Designing a minibinder against a Sphingobium DUF6894 protein

A tyrosine flanked by threonine and aspartate marks a strand of the target, a DUF6894 domain-containing protein from Sphingobium sp. ba1. A 69-residue minibinder lays one of its own strands alongside it and rests a helix nearby. Every effect described here comes from comparing predicted structures, so neither structures nor outcomes are measured.

Target sequence: MPRYHLNLFNSADTYDEDGRDFEDLAAAKEEAIRSSRDLMAEHVKAGEPIDLGHRIEVADDEGKVLATIDFRELITITDSKAAAA

Starting binder: EEIYEFEFAGKVYYISERPDDDREIYRFYDANGRPVAVIRAPPDFSLKEILKNFYLYIRRFFKRFFRRR

A model of the two together, with the target as the first chain:
Amino acid sequence: MPRYHLNLFNSADTYDEDGRDFEDLAAAKEEAIRSSRDLMAEHVKAGEPIDLGHRIEVADDEGKVLATIDFRELITITDSKAAAA
Amino acid sequence: EEIYEFEFAGKVYYISERPDDDREIYRFYDANGRPVAVIRAPPDFSLKEILKNFYLYIRRFFKRFFRRR
Repeated sequence: MPRYHLNLFNSADTYDEDGRDFEDLAAAKEEAIRSSRDLMAEHVKAGEPIDLGHRIEVADDEGKVLATIDFRELITITDSKAAAA
Repeated sequence: EEIYEFEFAGKVYYISERPDDDREIYRFYDANGRPVAVIRAPPDFSLKEILKNFYLYIRRFFKRFFRRR
């Protein structure tokens, strides 16, 4: 099973040294999306800010970036009062 | 080189801190000495901010850890 590293980038860069085995790249991307949404949901529950400037890069063992997932593209926020205006 | 020890969720981690150019490099190791993560941060980041970034990394796997054993 191929191994991918899901690295988190914001004001500082956090690299996943261990990596995780996935069936393929699509599976790794799905996990990056799911875990990012879970992280944002936990912040909401705690009343803490969500940082939409975060991104995750999915990289192989050689460090080649195969996909980029931006946090801002993972959630949709609507305001029913603004829409009613 | 500075080395720190901290505990999170009942597990011990070690952190080494080294300068590299205009950044500070924080390497995180588990209790067995296995590398877990590397954080490359501006030098004005406090240790508290570095730990917060590591907690975000760990929380990313938190639900999966409980669900997957």

All mutations are in the binder. Each candidate is made from and compared with the incumbent, the best design so far, and its mutations carry forward only if it takes that place.

1. What follows from R34K, I39L, F45Y and Y57G together? Predicted binding is greatly reduced, with no reliable docking. The binder's Tyr57 originally lies against target Thr14 and Asp16 and hydrogen-bonds to the latter. Glycine can do neither, making it a plausible culprit, though the other three mutations also alter contacting residues.

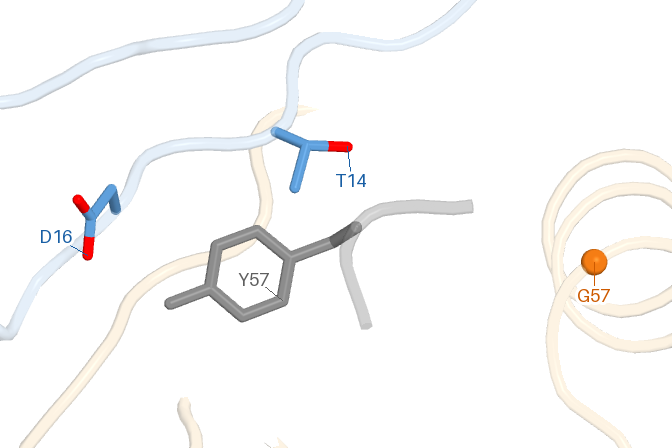
Y57G laid onto the incumbent's pose near Thr14 and Asp16, with the old side chain gray, the new residue orange and target residues blue. These views use one predicted model apiece and draw its polar contacts as dashes; some don't hold up in repeat predictions, and the text doesn't count them.

2. How does the binder fare with F45Y and F61N? The pair is predicted to be tolerated. Tyr45 covers target Ser11 and Ala12 as phenylalanine does, while Asn61 gives up the ring's contact with target Arg20. The binder shifts and its Pro42 meets target Ala12, perhaps compensating.

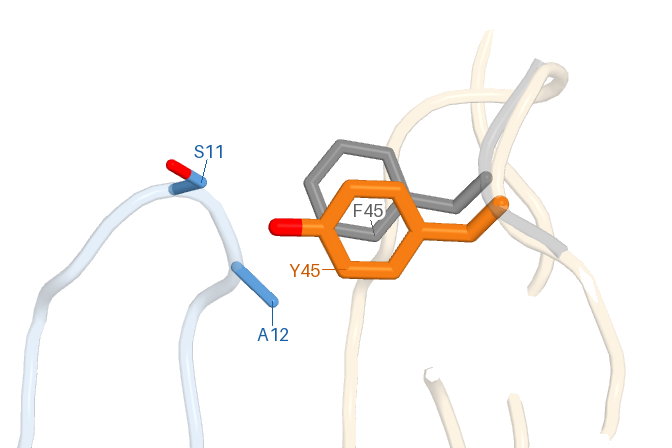
F45Y beside target Ser11 and Ala12.

3. Do A37V and R59K make a difference? Predicted binding is essentially unchanged. Like alanine, Val37 only grazes target Tyr15 and Glu17, now brushing Thr14 too. Lys59 loses a faint contact with target Leu39, so little is exchanged at either position.

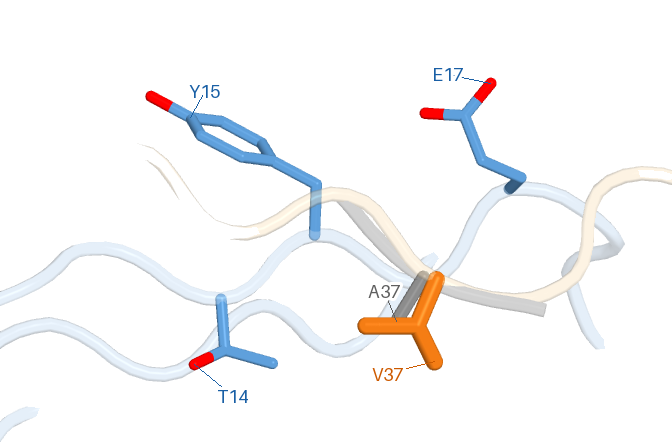
A37V with target Thr14, Tyr15 and Glu17.

4. What comes of I39Y, R40K, F45Q and F61W? This candidate is expected to be a much weaker binder, and no trustworthy complex emerges. The original residues touch target Thr14, Tyr15, Ser11 and Ala12, and Arg20, respectively. Two bulkier rings and the loss of another could disturb that fit, but no single cause is identifiable.

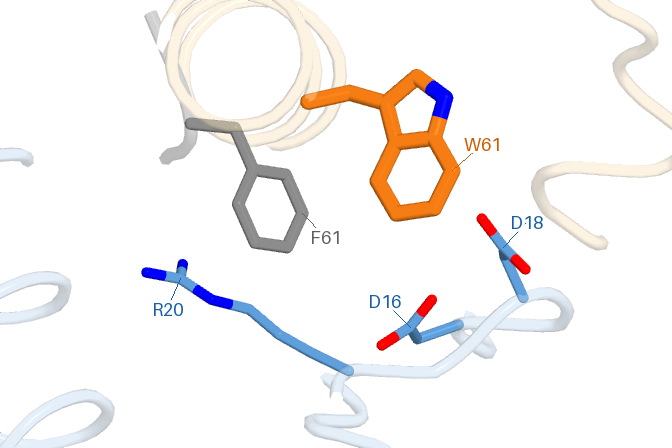
F61W near target Asp16, Asp18 and Arg20.

5. What is the effect of A37K with R60N? The combination is predicted to be severely damaging, leaving the binder's placement uncertain. Its Arg60 normally hydrogen-bonds to the backbone of target Leu6 and leans on Ser35. Asparagine may be too short for that, or lysine may crowd the paired strands at position 37.

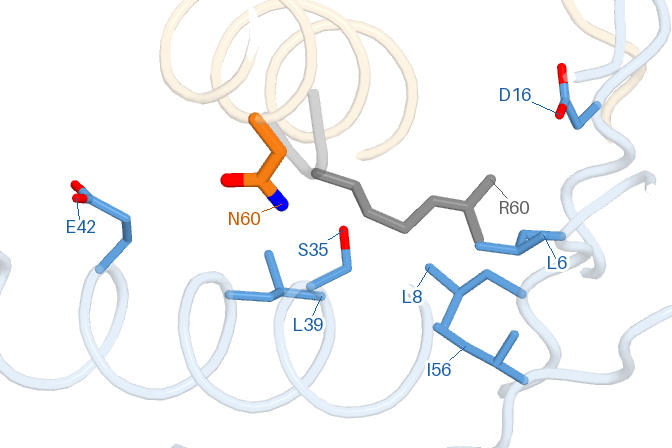
R60N among target residues including Leu6, Ser35 and Leu39.

6. And if the mutations are A37D and R40I? Predicted binding is sharply reduced, again without a dependable pose. The binder's Arg40 pairs its backbone with target Asp13 and lies on Tyr15. Isoleucine retains those backbone groups, so suspicion falls somewhat more on Asp37, which brings negative charge toward an acidic stretch including target Glu17.

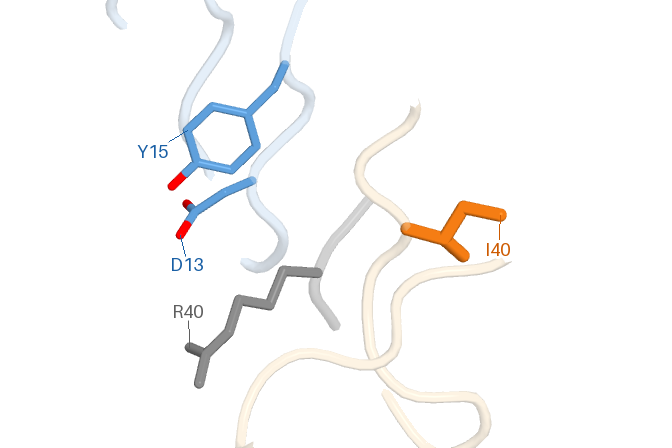
R40I laid onto the incumbent's pose beside target Asp13 and Tyr15.

7. Where do A41Q and R64K leave the design? It is expected to be a weaker binder. Gln41 merely brushes target Ala12, as alanine does. Lys64 loses arginine's salt bridge to target Glu31, but also escapes the like charges of target Arg20 and Arg34, so the contacts explain the decline only partly.

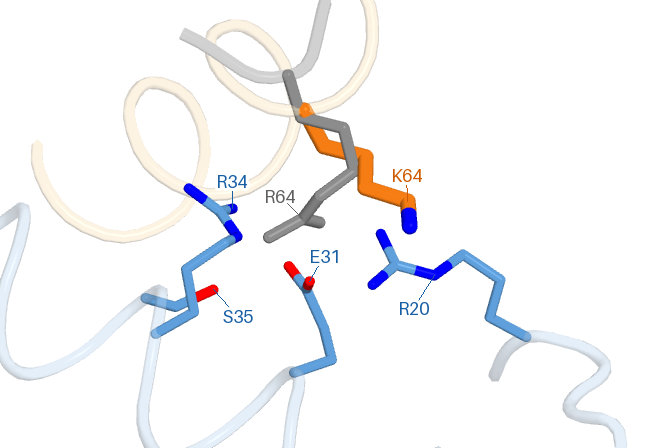
R64K with target Arg20, Glu31, Arg34 and Ser35.

8. What happens with N53Q and R60H? Predicted binding is improved, and this candidate becomes the incumbent. The longer Gln53 keeps the hydrogen bond to target Asn10 and adds others to Thr14 and the Ala12 backbone. His60 leaves target Leu6 for the target helix, packing against Asp38, Leu39 and Glu42, bonding to both acids and making a backbone hydrogen bond with Ser35. As the binder shifts, its Tyr57 takes over the bond to target Leu6 and its Phe61 reaches target Ser36. Either mutation could drive the gain.

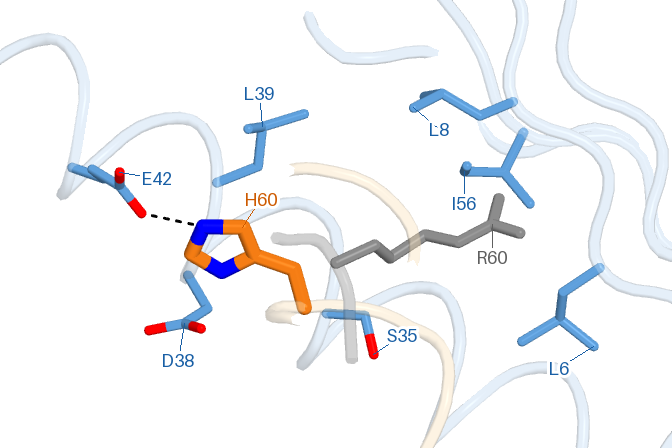
R60H with target Leu6, Ser35, Asp38, Leu39 and Glu42.

9. What do K52V and Y57F do? They are predicted to be tolerated. Val52 drops a marginal contact with target Glu48. Lacking a hydroxyl, Phe57 cannot bond to the target's Leu6 backbone, and the binder's Gln53 also loses two hydrogen bonds. The ring still packs against target Thr14, now with Asp16, suggesting that it matters more than the hydroxyl.

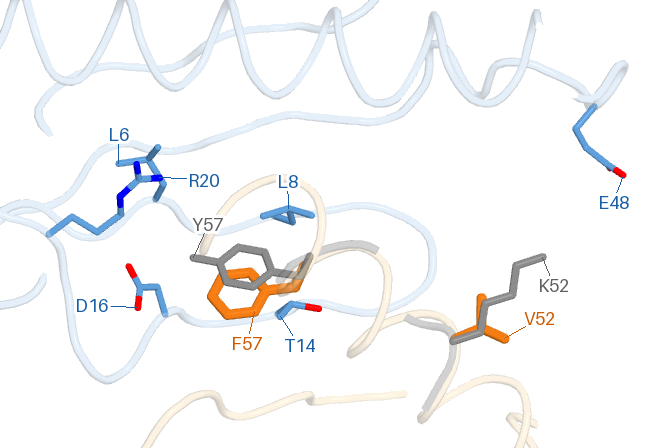
Y57F and K52V with target residues including Leu6, Thr14, Asp16 and Glu48.

10. How do I39M, R40V and F62W compare with the incumbent? Predicted binding stays about level. Met39 moves from target Thr14 to Ala12, and Val40 loses target Tyr15 while preserving the backbone bond to Asp13. Trp62 lies more fully against target Arg20 and reaches Asp18, possibly offsetting these losses and two bonds lost by the binder's Gln53.

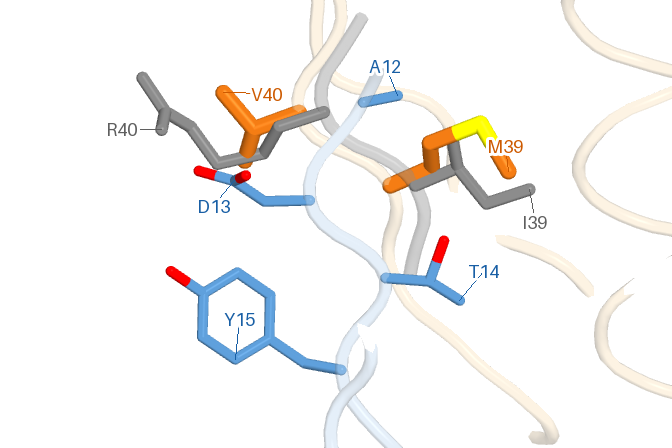
R40V and I39M along target Ala12, Asp13, Thr14 and Tyr15.

11. What is the result of F6V, V38T and F62R? The trio is predicted to be advantageous and carries forward as the incumbent. Thr38 resembles valine in shape and keeps the backbone pairing with target Tyr15, but adds a hydrogen bond to Glu17. Where phenylalanine only skims target Arg20, Arg62 packs against it despite their like charges and forms salt bridges with Asp16 and Asp18. The binder's Arg27 and Lys63 gain bridges to target Glu17 and Asp38. Position 6 makes no lasting contact, so better pairing with the acids is the likelier explanation.

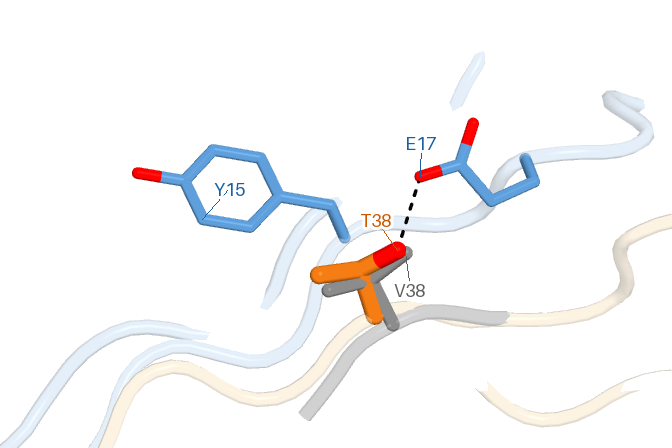
V38T beside target Tyr15 and Glu17.

12. Now what of T38V, Q53N, Y57F and H60Y? The candidate is expected to bind about as well as the incumbent. Hydrogen bonds disappear at all four positions, to target Glu17, Ala12 and Thr14, Leu6, and Asp38, respectively. Yet Tyr60 preserves the packing on target Asp38, Leu39 and Glu42, and the binder's Phe57 and Phe61 both touch target Leu8. Packing may therefore count for more than these individual bonds.

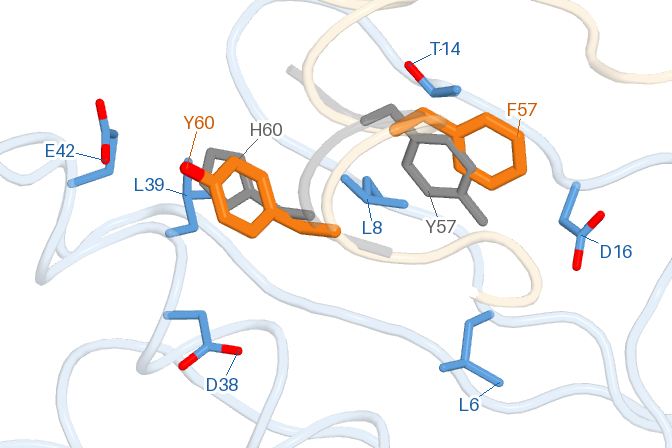
H60Y and Y57F with target residues including Leu8, Thr14, Asp38, Leu39 and Glu42.

13. What about R40Y, R62N and R64K? These are predicted to be tolerated. Tyr40 reproduces arginine's contacts with target Asp13 and Tyr15. Asn62 forfeits the bridges to target Asp16 and Asp18, but neither it nor Lys64 sets a positive charge against target Arg20. That relief, plus a new bridge from the binder's Arg23 to target Asp13, may balance the loss.

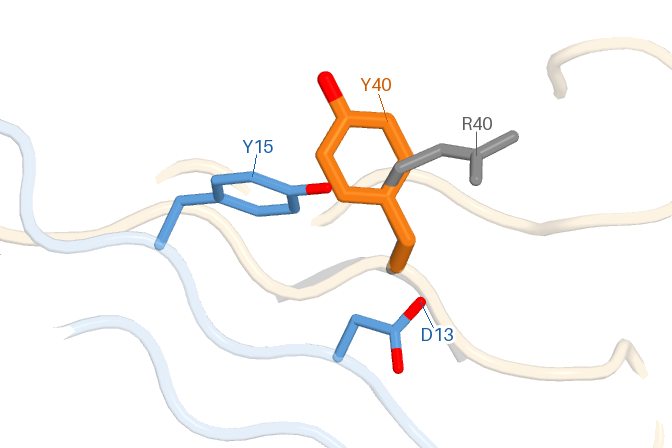
R40Y beside target Asp13 and Tyr15.

14. How does the design respond to A41D and L56P? Predicted binding is drastically reduced, and the complex cannot be modelled reliably. The binder's Ala41 only grazes target Ala12, and its Leu56 only grazes target Leu39 and His43. Proline probably disrupts the binder's helix, though aspartate near the target's acidic strand could also contribute.

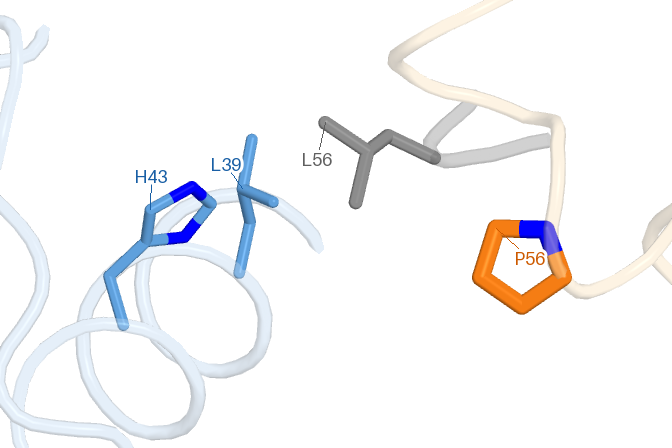
L56P laid onto the incumbent's pose near target Leu39 and His43.

15. What changes with R40K and Y57W? In predicted binding, very little. Lys40 keeps arginine's contacts with target Asp13 and Tyr15. Trp57, another aromatic hydrogen-bond donor, retains the bond to target Leu6 and the packing on Leu8 and Thr14, while adding Asp16. Three salt bridges elsewhere lapse without evident net cost.

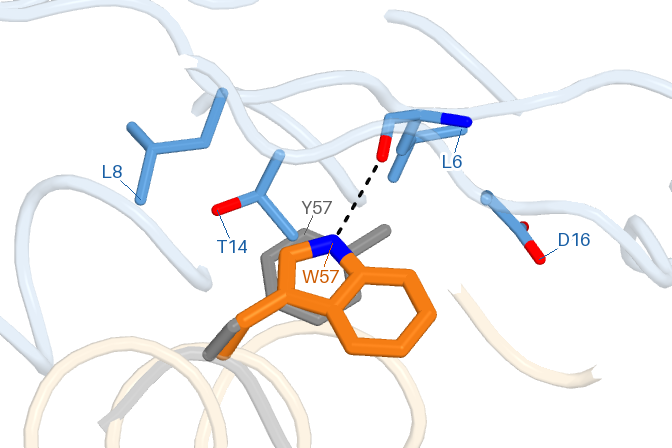
Y57W with target Leu6, Leu8, Thr14 and Asp16.

16. What do L56M and F61Y produce? The result is expected to be a stronger binder, and it replaces the incumbent. Flexible Met56 settles against target Leu8 and Leu39, where leucine makes only glancing contact. Tyr61 retains the ring's packing on target Ser35, Ser36 and Ile56 and adds a hydrogen bond to Ser36. Both appear to fill the site better, though their contributions cannot be separated.

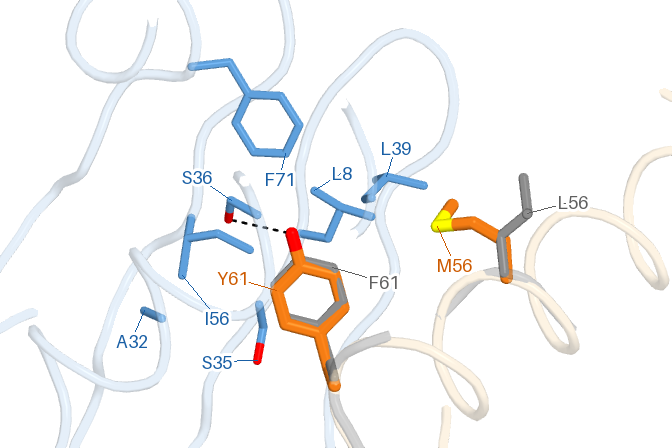
F61Y and L56M with target residues including Leu8, Ser36, Leu39 and Ile56.

17. What is the consequence of T38S and I39R? They are predicted to be heavily damaging. Ser38 keeps threonine's contacts with target Tyr15 and Glu17, although it is less suited to a strand. Arg39 trades nonpolar packing on target Thr14 for a hydrogen bond and contact with Ala12. The binder's Gln53 and Met56 lose target Thr14 and Leu8, respectively, suggesting that a long, charged side chain at 39 unsettles its neighbours.

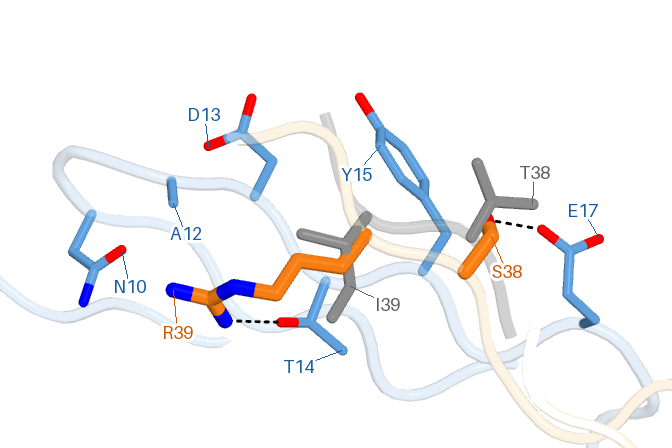
T38S and I39R along target Ala12, Thr14, Tyr15 and Glu17.

18. What follows from E1S, R40K, R64D and F66L? Predicted binding is improved, making this the incumbent. Ser1 and Leu66, like the residues they replace, make no lasting target contact, and Lys40 preserves the contacts with target Asp13 and Tyr15. Asp64 brings an opposite charge near target Arg20 but only brushes it. The binder's Arg23 gains a bridge to target Asp13, and its Arg62 bonds to the target's Gly19 backbone. Charge matching may help, but the cause remains unclear.

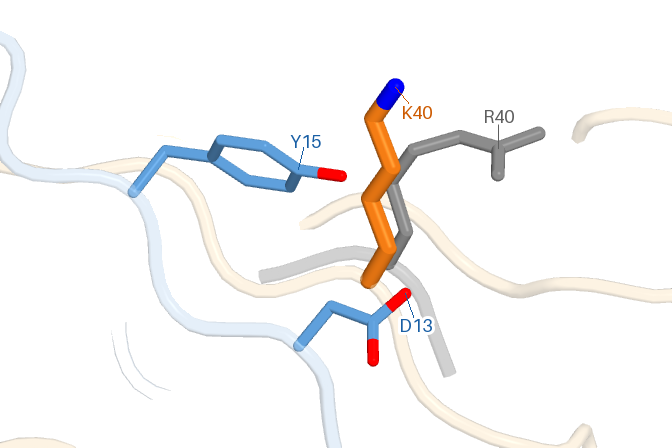
R40K beside target Asp13 and Tyr15.

19. What do D20G, N32R and L47I bring? They are predicted to be tolerated, and the incumbent stays. None of these positions touches the target consistently before or after mutation, which fits the neutral result.

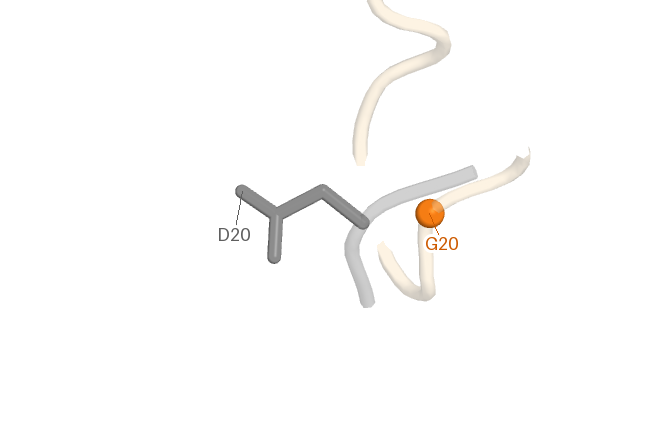
D20G, with no target residue close enough to be drawn.

The best design overall is candidate 18, which carries E1S, F6V, V38T, R40K, N53Q, L56M, R60H, F61Y, F62R, R64D and F66L. Its interface is confidently modelled, and it is expected to be a much stronger binder than the starting design.

Final binder: SEIYEVEFAGKVYYISERPDDDREIYRFYDANGRPVATIKAPPDFSLKEILKQFYMYIRHYRKDFLRRR

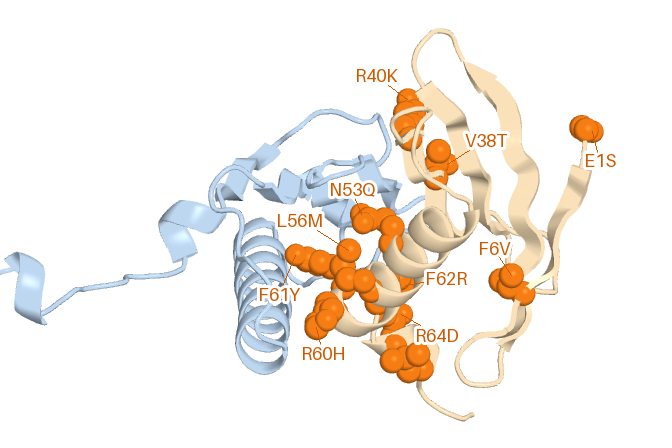
The whole final complex, with the target pale blue, the binder pale orange and side chains that differ from the start as orange spheres.

The predictions favor a binder strand whose positions 36, 38 and 40 pair backbone to backbone with target Glu17, Tyr15 and Asp13. Position 38 suits threonine or valine, 40 accepts varied side chains, and 39 appears to need a nonpolar residue such as isoleucine or methionine.

On the binder's helix, they favor methionine at 56 against target Leu8 and Leu39, an aromatic ring at 57 over target Thr14, histidine or tyrosine at 60 against the target helix, and tyrosine at 61 beside target Ser36. Glutamine at 53 and arginine at 62 supply useful-looking but replaceable polar contacts, and positive side chains can meet the target's acids around the rim.

The predictions argue against proline or glycine at the helix contacts, arginine at 39, and charged residues at 37 or aspartate at 41. Each appears only alongside other mutations, so these warnings remain inferences.